Student: The starting design is a 94-residue minibinder: SSVEFFFKKSDDEDFDELLKEIKEKIKNMSKEEFFNLLDELEEESEKGKGKLSAQVILIIKAFVEDYKARQRGEDLDYEYIKKKAEKFLKALSQ

Its target is xylose isomerase from Planctomycetota: MNLEYAVDRLYEVGWLPMVGMELETLPDGRRYPSVLAVQREFARAGLELAIKHNLMFNCYRATWGPAGEPLDERHAADERHGTVVGACEREAAVYALAQLHEAQLRAAHSERQLASATA

Here is the predicted structure of the unmutated complex.
């Protein structure tokens, strides 16, 4: 059920599967990217995604940031950094991808506003 | 955020007071700070700093559920979080 909400969120931010992407299928027939496919999307964007299991509190933390740098788990969310939590790896990965697309949409909107101001 | 606050709490603490103290401690944390705290609590417990009381663990788990709900766009109020933590605690006292 929580994975279904993460998949809902991913499509709501405008994500669409690409040809050749490794997809998994929900019981309701909807498709979503595998953890590996999500990590490849982050890599394509010059980013890295790490997922860690916190056993004490039974949650999965997904942290992402610029590739080639140590992940800064304390960094505030922005267009190149983020943190989400999920009940399993798949859920955490899908939420992280949705967060990335939200950040990209926000960055694109800001660029359009700046271009209008300089015009 | 100092993890020492959490390790100093015992099972003798009043549940309502402990819940309020933990809420006050975490309410101004960003999500990154909150999850860093969770990682630090697990790490320091494994290093032998001490043992978190069952009440602390269950209250924090309730706030993790609150965060997960907010990721889904839901608003959980304080009373829901409190009831969830109370149910966990009552199950342990059986």
């Amino acid at each position: 059920m929580n994975l279904e909400y993460a998949v809902d969120r991913l499509y709501e931010v405008g994500w669409l599967p690409m040809v050749g992407m490794e997809l998994e299928t929900l019981p309701d027939g909807r498709r979503y990217p595998s953890v590996l496919a999500v990590q490849r999307e982050f890599a394509r964007a010059g980013l890295e995604l790490a997922i860690k299991h916190n056993l004490m509190f039974n949650c999965y933390r997904a942290t992402w940031g610029p590739a080639g740098e140590p992940l800064d788990e304390r960094h505030a969310a922005d267009e190149r950094h983020g943190t989400v939590v999920g009940a399993c790896e798949r859920e955490a990965a899908v939420y992280a991808l949705a967060q990335l697309h939200e950040a990209q949409l926000r960055a694109a909107h800001s660029e359009r506003q700046l271009a209008s101001a300089t015009a | 955020s100092s993890v020492e606050f959490f390790f100093k709490k015992s099972d003798d603490e009043d549940f309502d007071e402990l819940l309020k103290e933990i809420k006050e401690k975490i309410k101004n944390m960003s999500k990154e700070e909150f999850f860093n705290l969770l990682d630090e609590l697990e790490e320091e417990s494994e290093k032998g700093k001490g043992k978190l009381s069952a009440q602390v663990i269950l209250i924090i788990k309730a706030f993790v559920e609150d965060y997960k709900a907010r990721q889904r766009g839901e608003d959980l109020d304080y009373e829901y979080i409190k009831k969830k933590a109370e149910k966990f605690l009552k199950a342990l006292s059986q």

How does the binder sit?

Tutor: The structures and binding outcomes here are all predictions, with no measurements behind them. The binder uses helices 3 and 4. Its Leu38, Leu41 and Ile60 gather around target Phe57, while its Asp39 and Glu40 pair with target Arg61 and Arg74, respectively. Residues are the binder's unless I say target, and the reference is the best design so far.

Student: What do Glu32 to Ile and Glu40 to Trp do?

Tutor: This mutant is predicted to bind far worse. Both glutamates meet target Arg74 in the reference, so removing their charges may matter, but the mutant cannot be placed reliably.

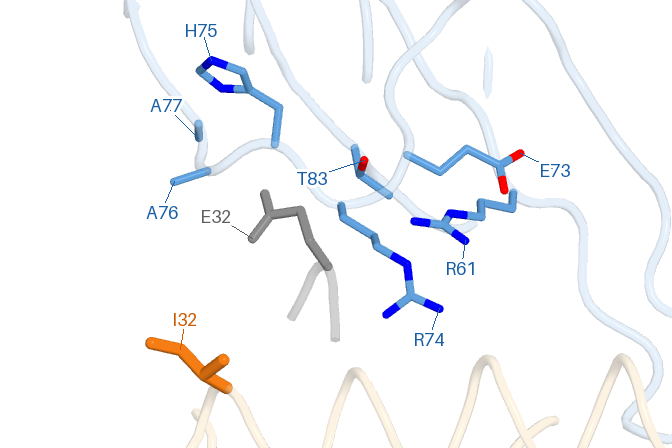
Glu32 to Ile, overlaid on the earlier pose near target Arg74, with the old side chain gray, the new orange and target residues blue. Each close-up shows one of several predicted models, with close polar atoms joined by dashes; the discussion ignores those that don't recur across predictions.

Student: And Glu40 to Arg with Ile57 to Met?

Tutor: They are predicted to diminish binding, and the pose is uncertain. Ile57 only grazes the target, whereas Arg40 replaces a salt bridge to target Arg74 with possible repulsion.

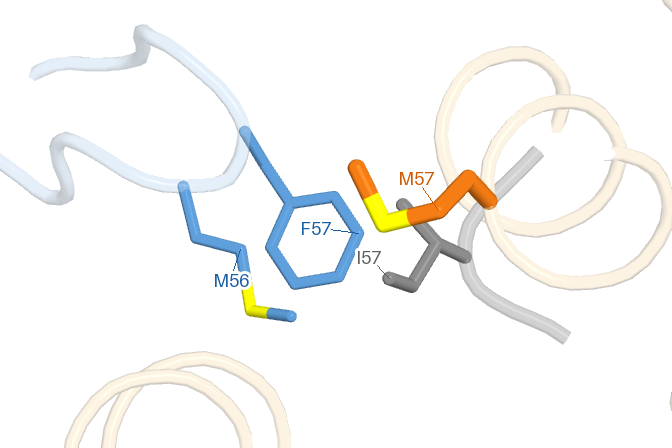
Ile57 to Met beside target Met56 and Phe57.

Student: What about Phe5 to Glu, Leu19 to Phe, Ala54 to Lys and Ile57 to Lys?

Tutor: Predicted binding is far worse, with no dependable pose. The original residues hardly engage the target, so contacts don't explain this; the binder's fold might suffer.

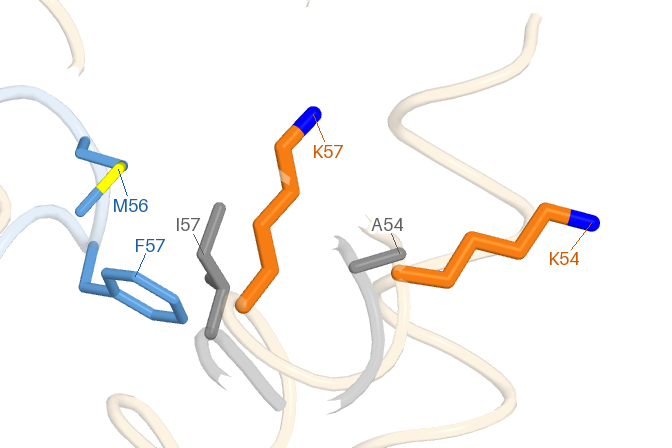
Ile57 to Lys and Ala54 to Lys, with target Met56 and Phe57.

Student: Leu38 to Met, Asp39 to Asn, Gln71 to Tyr and Arg72 to Asn?

Tutor: Together they are predicted to diminish binding greatly, leaving the placement unclear. Neutral Asn cannot keep Asp39's salt bridges to target Lys52 and Arg61, one possible cause among several.

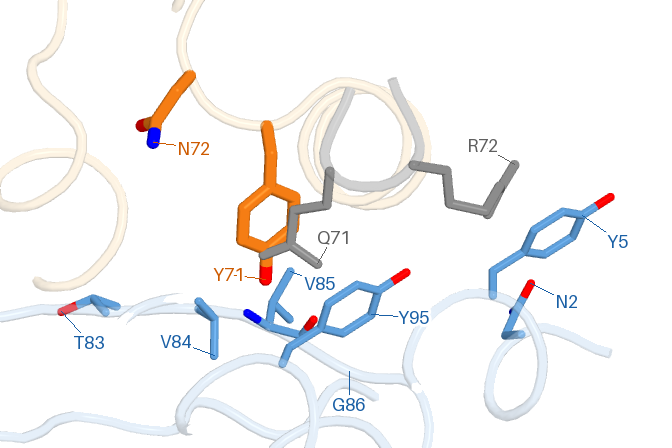
Gln71 to Tyr and Arg72 to Asn, overlaid on the earlier pose near target Tyr5 and Tyr95.

Student: How do Leu52 to Ile and Val64 to Thr fare?

Tutor: Predicted binding is about unchanged, so the starting design remains the reference. Ile52 still rests against target Met56, while the more polar Thr64 gives up valine's contact with target Cys59.

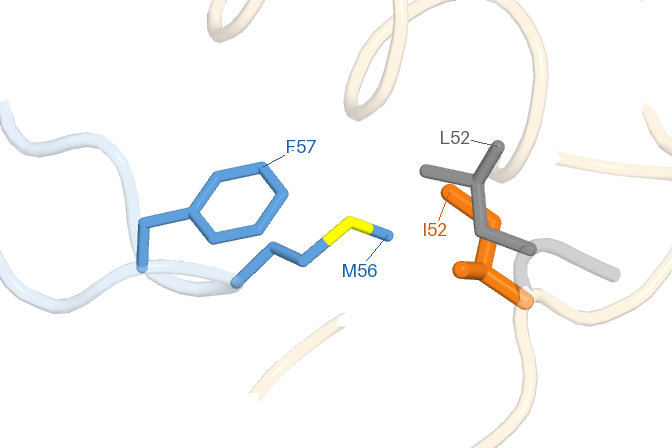
Leu52 to Ile beside target Met56 and Phe57.

Student: And Glu42 to Gln with Val64 to Ile?

Tutor: This mutant is predicted to bind better and becomes the reference. Gln42 preserves the hydrogen bonds to the backbone of target Leu55 and Met56. The larger Ile64 reaches target Phe57 as well as Cys59, plausibly filling out the hydrophobic patch, though neither substitution is tested alone.

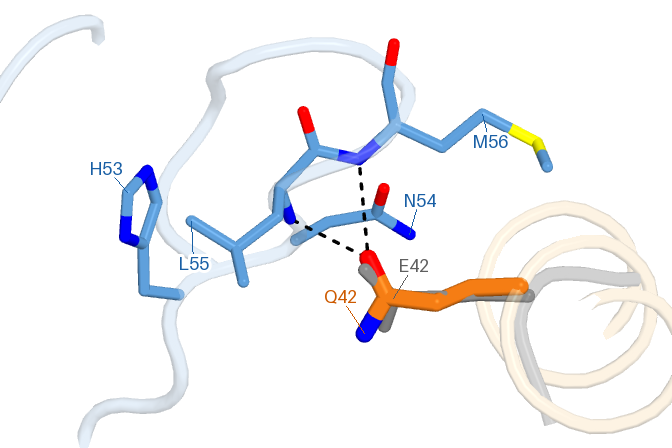
Glu42 to Gln beside target Asn54, Leu55 and Met56.

Student: What about Gln42 to Glu with Leu58 to Trp?

Tutor: The pair is predicted to diminish binding. Glu42 keeps those backbone hydrogen bonds, and neither residue at 58 steadily touches the target, so contacts offer little explanation.

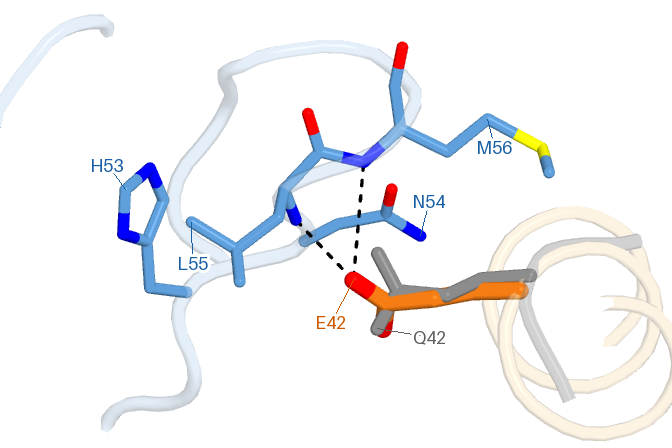
Gln42 to Glu with target Asn54, Leu55 and Met56.

Student: Glu32 to Asp, Asn36 to Ala, Leu38 to Arg and Tyr67 to Phe?

Tutor: That mutant is predicted to bind far worse and has no trustworthy pose. Alanine cannot supply Asn36's hydrogen bond to target Arg61, and arginine may be unwelcome where Leu38 meets the nonpolar target Phe57.

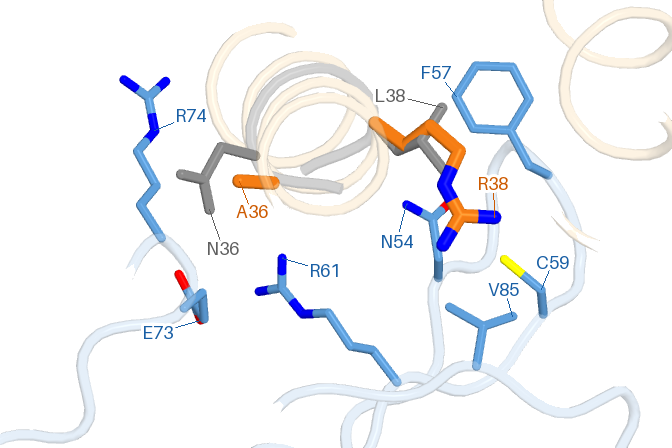
Leu38 to Arg and Asn36 to Ala, with target Phe57 and Arg61.

Student: What happens with Lys31 to His and Leu38 to Phe?

Tutor: Binding is predicted to worsen. His31 loses lysine's hydrogen bond to the backbone of target Thr83. Phe38 retains target Phe57 and adds target Cys59, so an extra contact need not mean a better design.

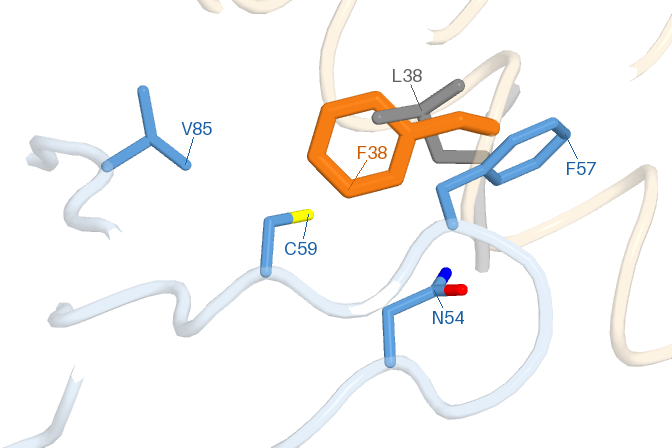
Leu38 to Phe beside target Phe57 and Cys59.

Student: And Phe35 to Met, Asn36 to Asp, Leu38 to Val and Lys68 to Ile?

Tutor: These are predicted to boost binding, and all enter the reference. Asp36 turns a hydrogen bond with target Arg61 into a salt bridge. Ile68 trades target Asn2 for target Val85 and Gly86, a suitable surface for a nonpolar side chain. Met35 stays against target Arg61 and Val85, and Val38 against target Phe57. The gains apparently outweigh losing Glu40's bridge to target Arg74.

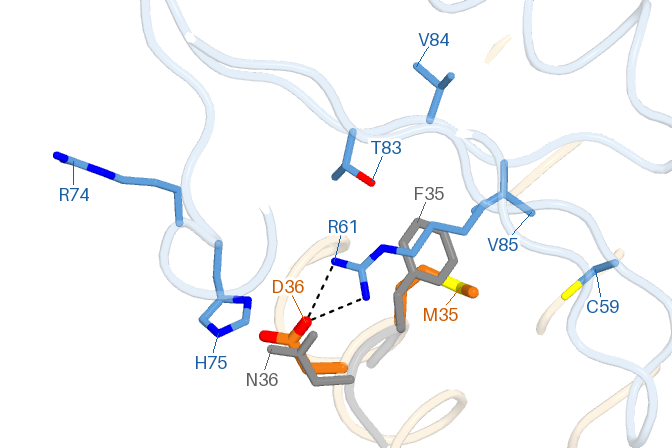
Phe35 to Met and Asn36 to Asp near target Arg61 and Val85.

Student: How about Glu32 to Lys with Tyr67 to Trp?

Tutor: They are predicted to diminish binding sharply. Position 32 moves from target Thr83 to target Arg74 and His75, where like charges may repel despite a new backbone hydrogen bond. Positions 67 and 71 both lose their packing against target Val85.

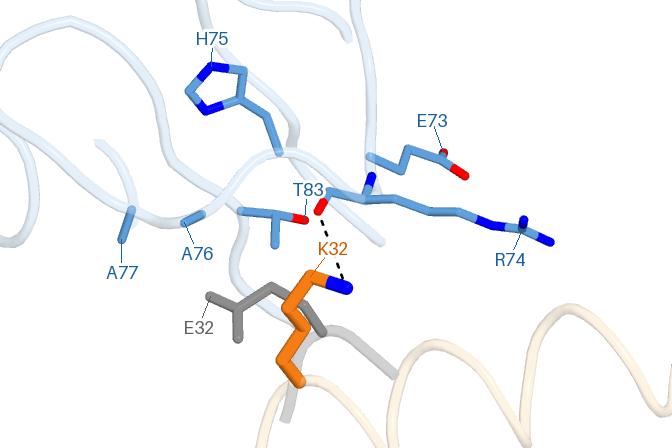
Glu32 to Lys near target Arg74, His75 and Thr83.

Student: Lys31 to Leu with Gln42 to Glu?

Tutor: This mutant is predicted to bind better and takes over as the reference. Lys31 only skims the target, whereas Leu31 nestles against the hydrophobic target Val84 and Val85. Glu42 adds a salt bridge to target Lys52 and a hydrogen bond to target Asn54. It makes neither in the earlier mutant with Trp58, so its value may depend on context.

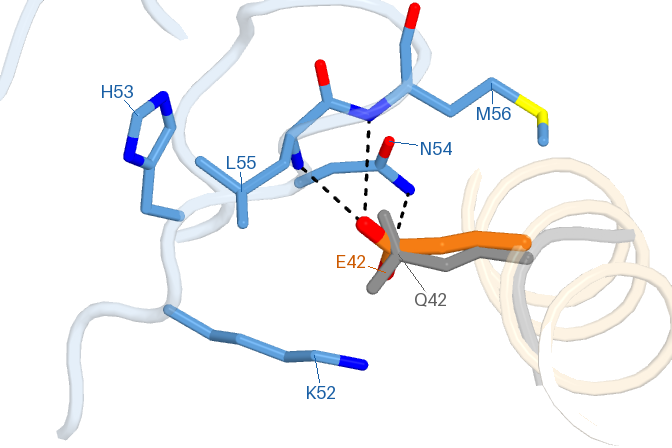
Gln42 to Glu beside target Lys52 and Asn54.

Student: What of Asp39 to Leu, Ile57 to Lys, Ile60 to Val and Leu92 to Ala?

Tutor: Predicted binding is far worse. Leu39 forfeits the salt bridge to target Arg61. Val60 still meets target Phe57, but positions 57 and 61 slip off that ring, so both charge pairing and packing probably suffer.

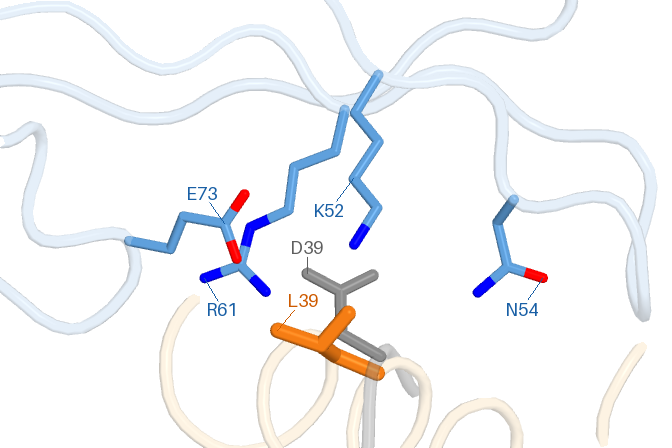
Asp39 to Leu near target Lys52 and Arg61.

Student: And Glu32 to Asp with Gln71 to Val?

Tutor: That mutant is predicted to bind far worse, and its pose is unresolved. Valine lacks the reach and polar tip of Gln71, which touches target Tyr95 and hydrogen-bonds to the backbone of target Val85. Asp32 may also fall short of target Arg74.

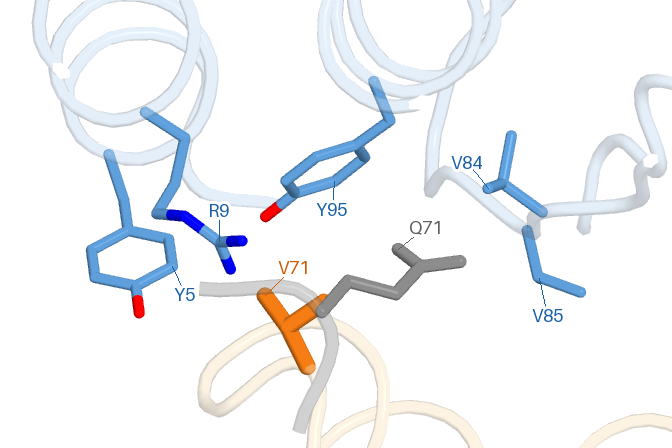
Gln71 to Val with target Val85 and Tyr95.

Student: Asp39 to Glu and Ile57 to Gln?

Tutor: They are predicted to diminish binding greatly. Glu39 keeps the bridge to target Arg61, but Met35 loses its backbone hydrogen bond there. Polar Gln57 only brushes target Phe57, and Lys61 leaves it. Keeping the charge seems insufficient.

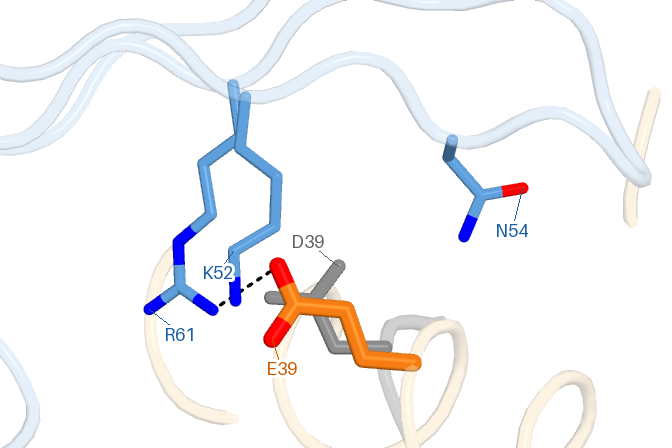
Asp39 to Glu near target Lys52, Asn54 and Arg61.

Student: What about Glu32 to Gln with Ile57 to Leu?

Tutor: This mutant is predicted to bind far worse. Neutral Gln32 loosens the contact with target Arg74, perhaps through lost attraction. Leu57 keeps target Phe57 and adds target Met56, but Lys61 loses the ring, so either substitution could be responsible.

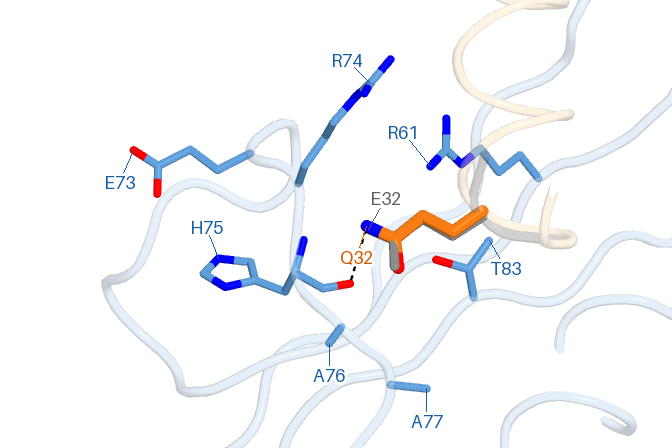
Glu32 to Gln near target Arg74 and Thr83.

Student: Which design is best overall?

Tutor: The one carrying Leu31, Met35, Asp36, Val38, Ile64 and Ile68, with Glu42 restored. It is predicted to bind far better than the start, with a confidently modelled interface: SSVEFFFKKSDDEDFDELLKEIKEKIKNMSLEEFMDLVDELEEESEKGKGKLSAQVILIIKAFIEDYIARQRGEDLDYEYIKKKAEKFLKALSQ

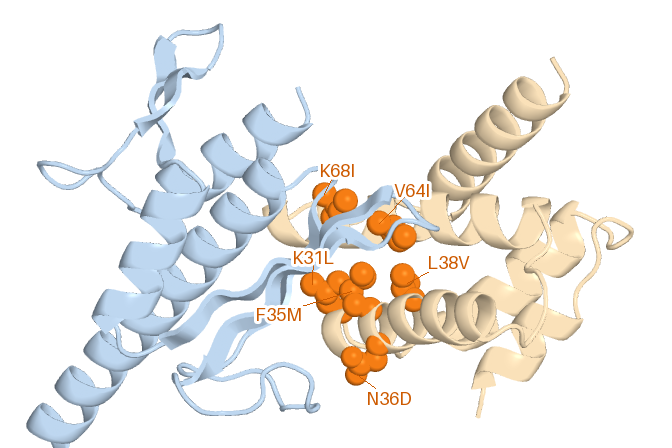
The final complex, with the target pale blue, the binder pale orange and side chains that differ from the start as orange spheres.

Student: So what does this target want?

Tutor: The predictions favor hydrophobic side chains at 38, 41, 57, 60 and 64 around target Phe57, and at 31, 35 and 68 around target Val85. They favor acids facing its positive residues: Asp36 and Asp39 at target Arg61, Glu32 at target Arg74, and Glu42 at target Lys52. Position 42, as Glu or Gln, and Gln71 supply hydrogen bonds to the target backbone.

Because the substitutions come in groups, rules for single positions remain inferences. Still, the predictions argue against a positive charge at 32 or 38, polar residues at 57, and replacing Glu32, Asp39 or Gln71, even by swapping one acid for the other.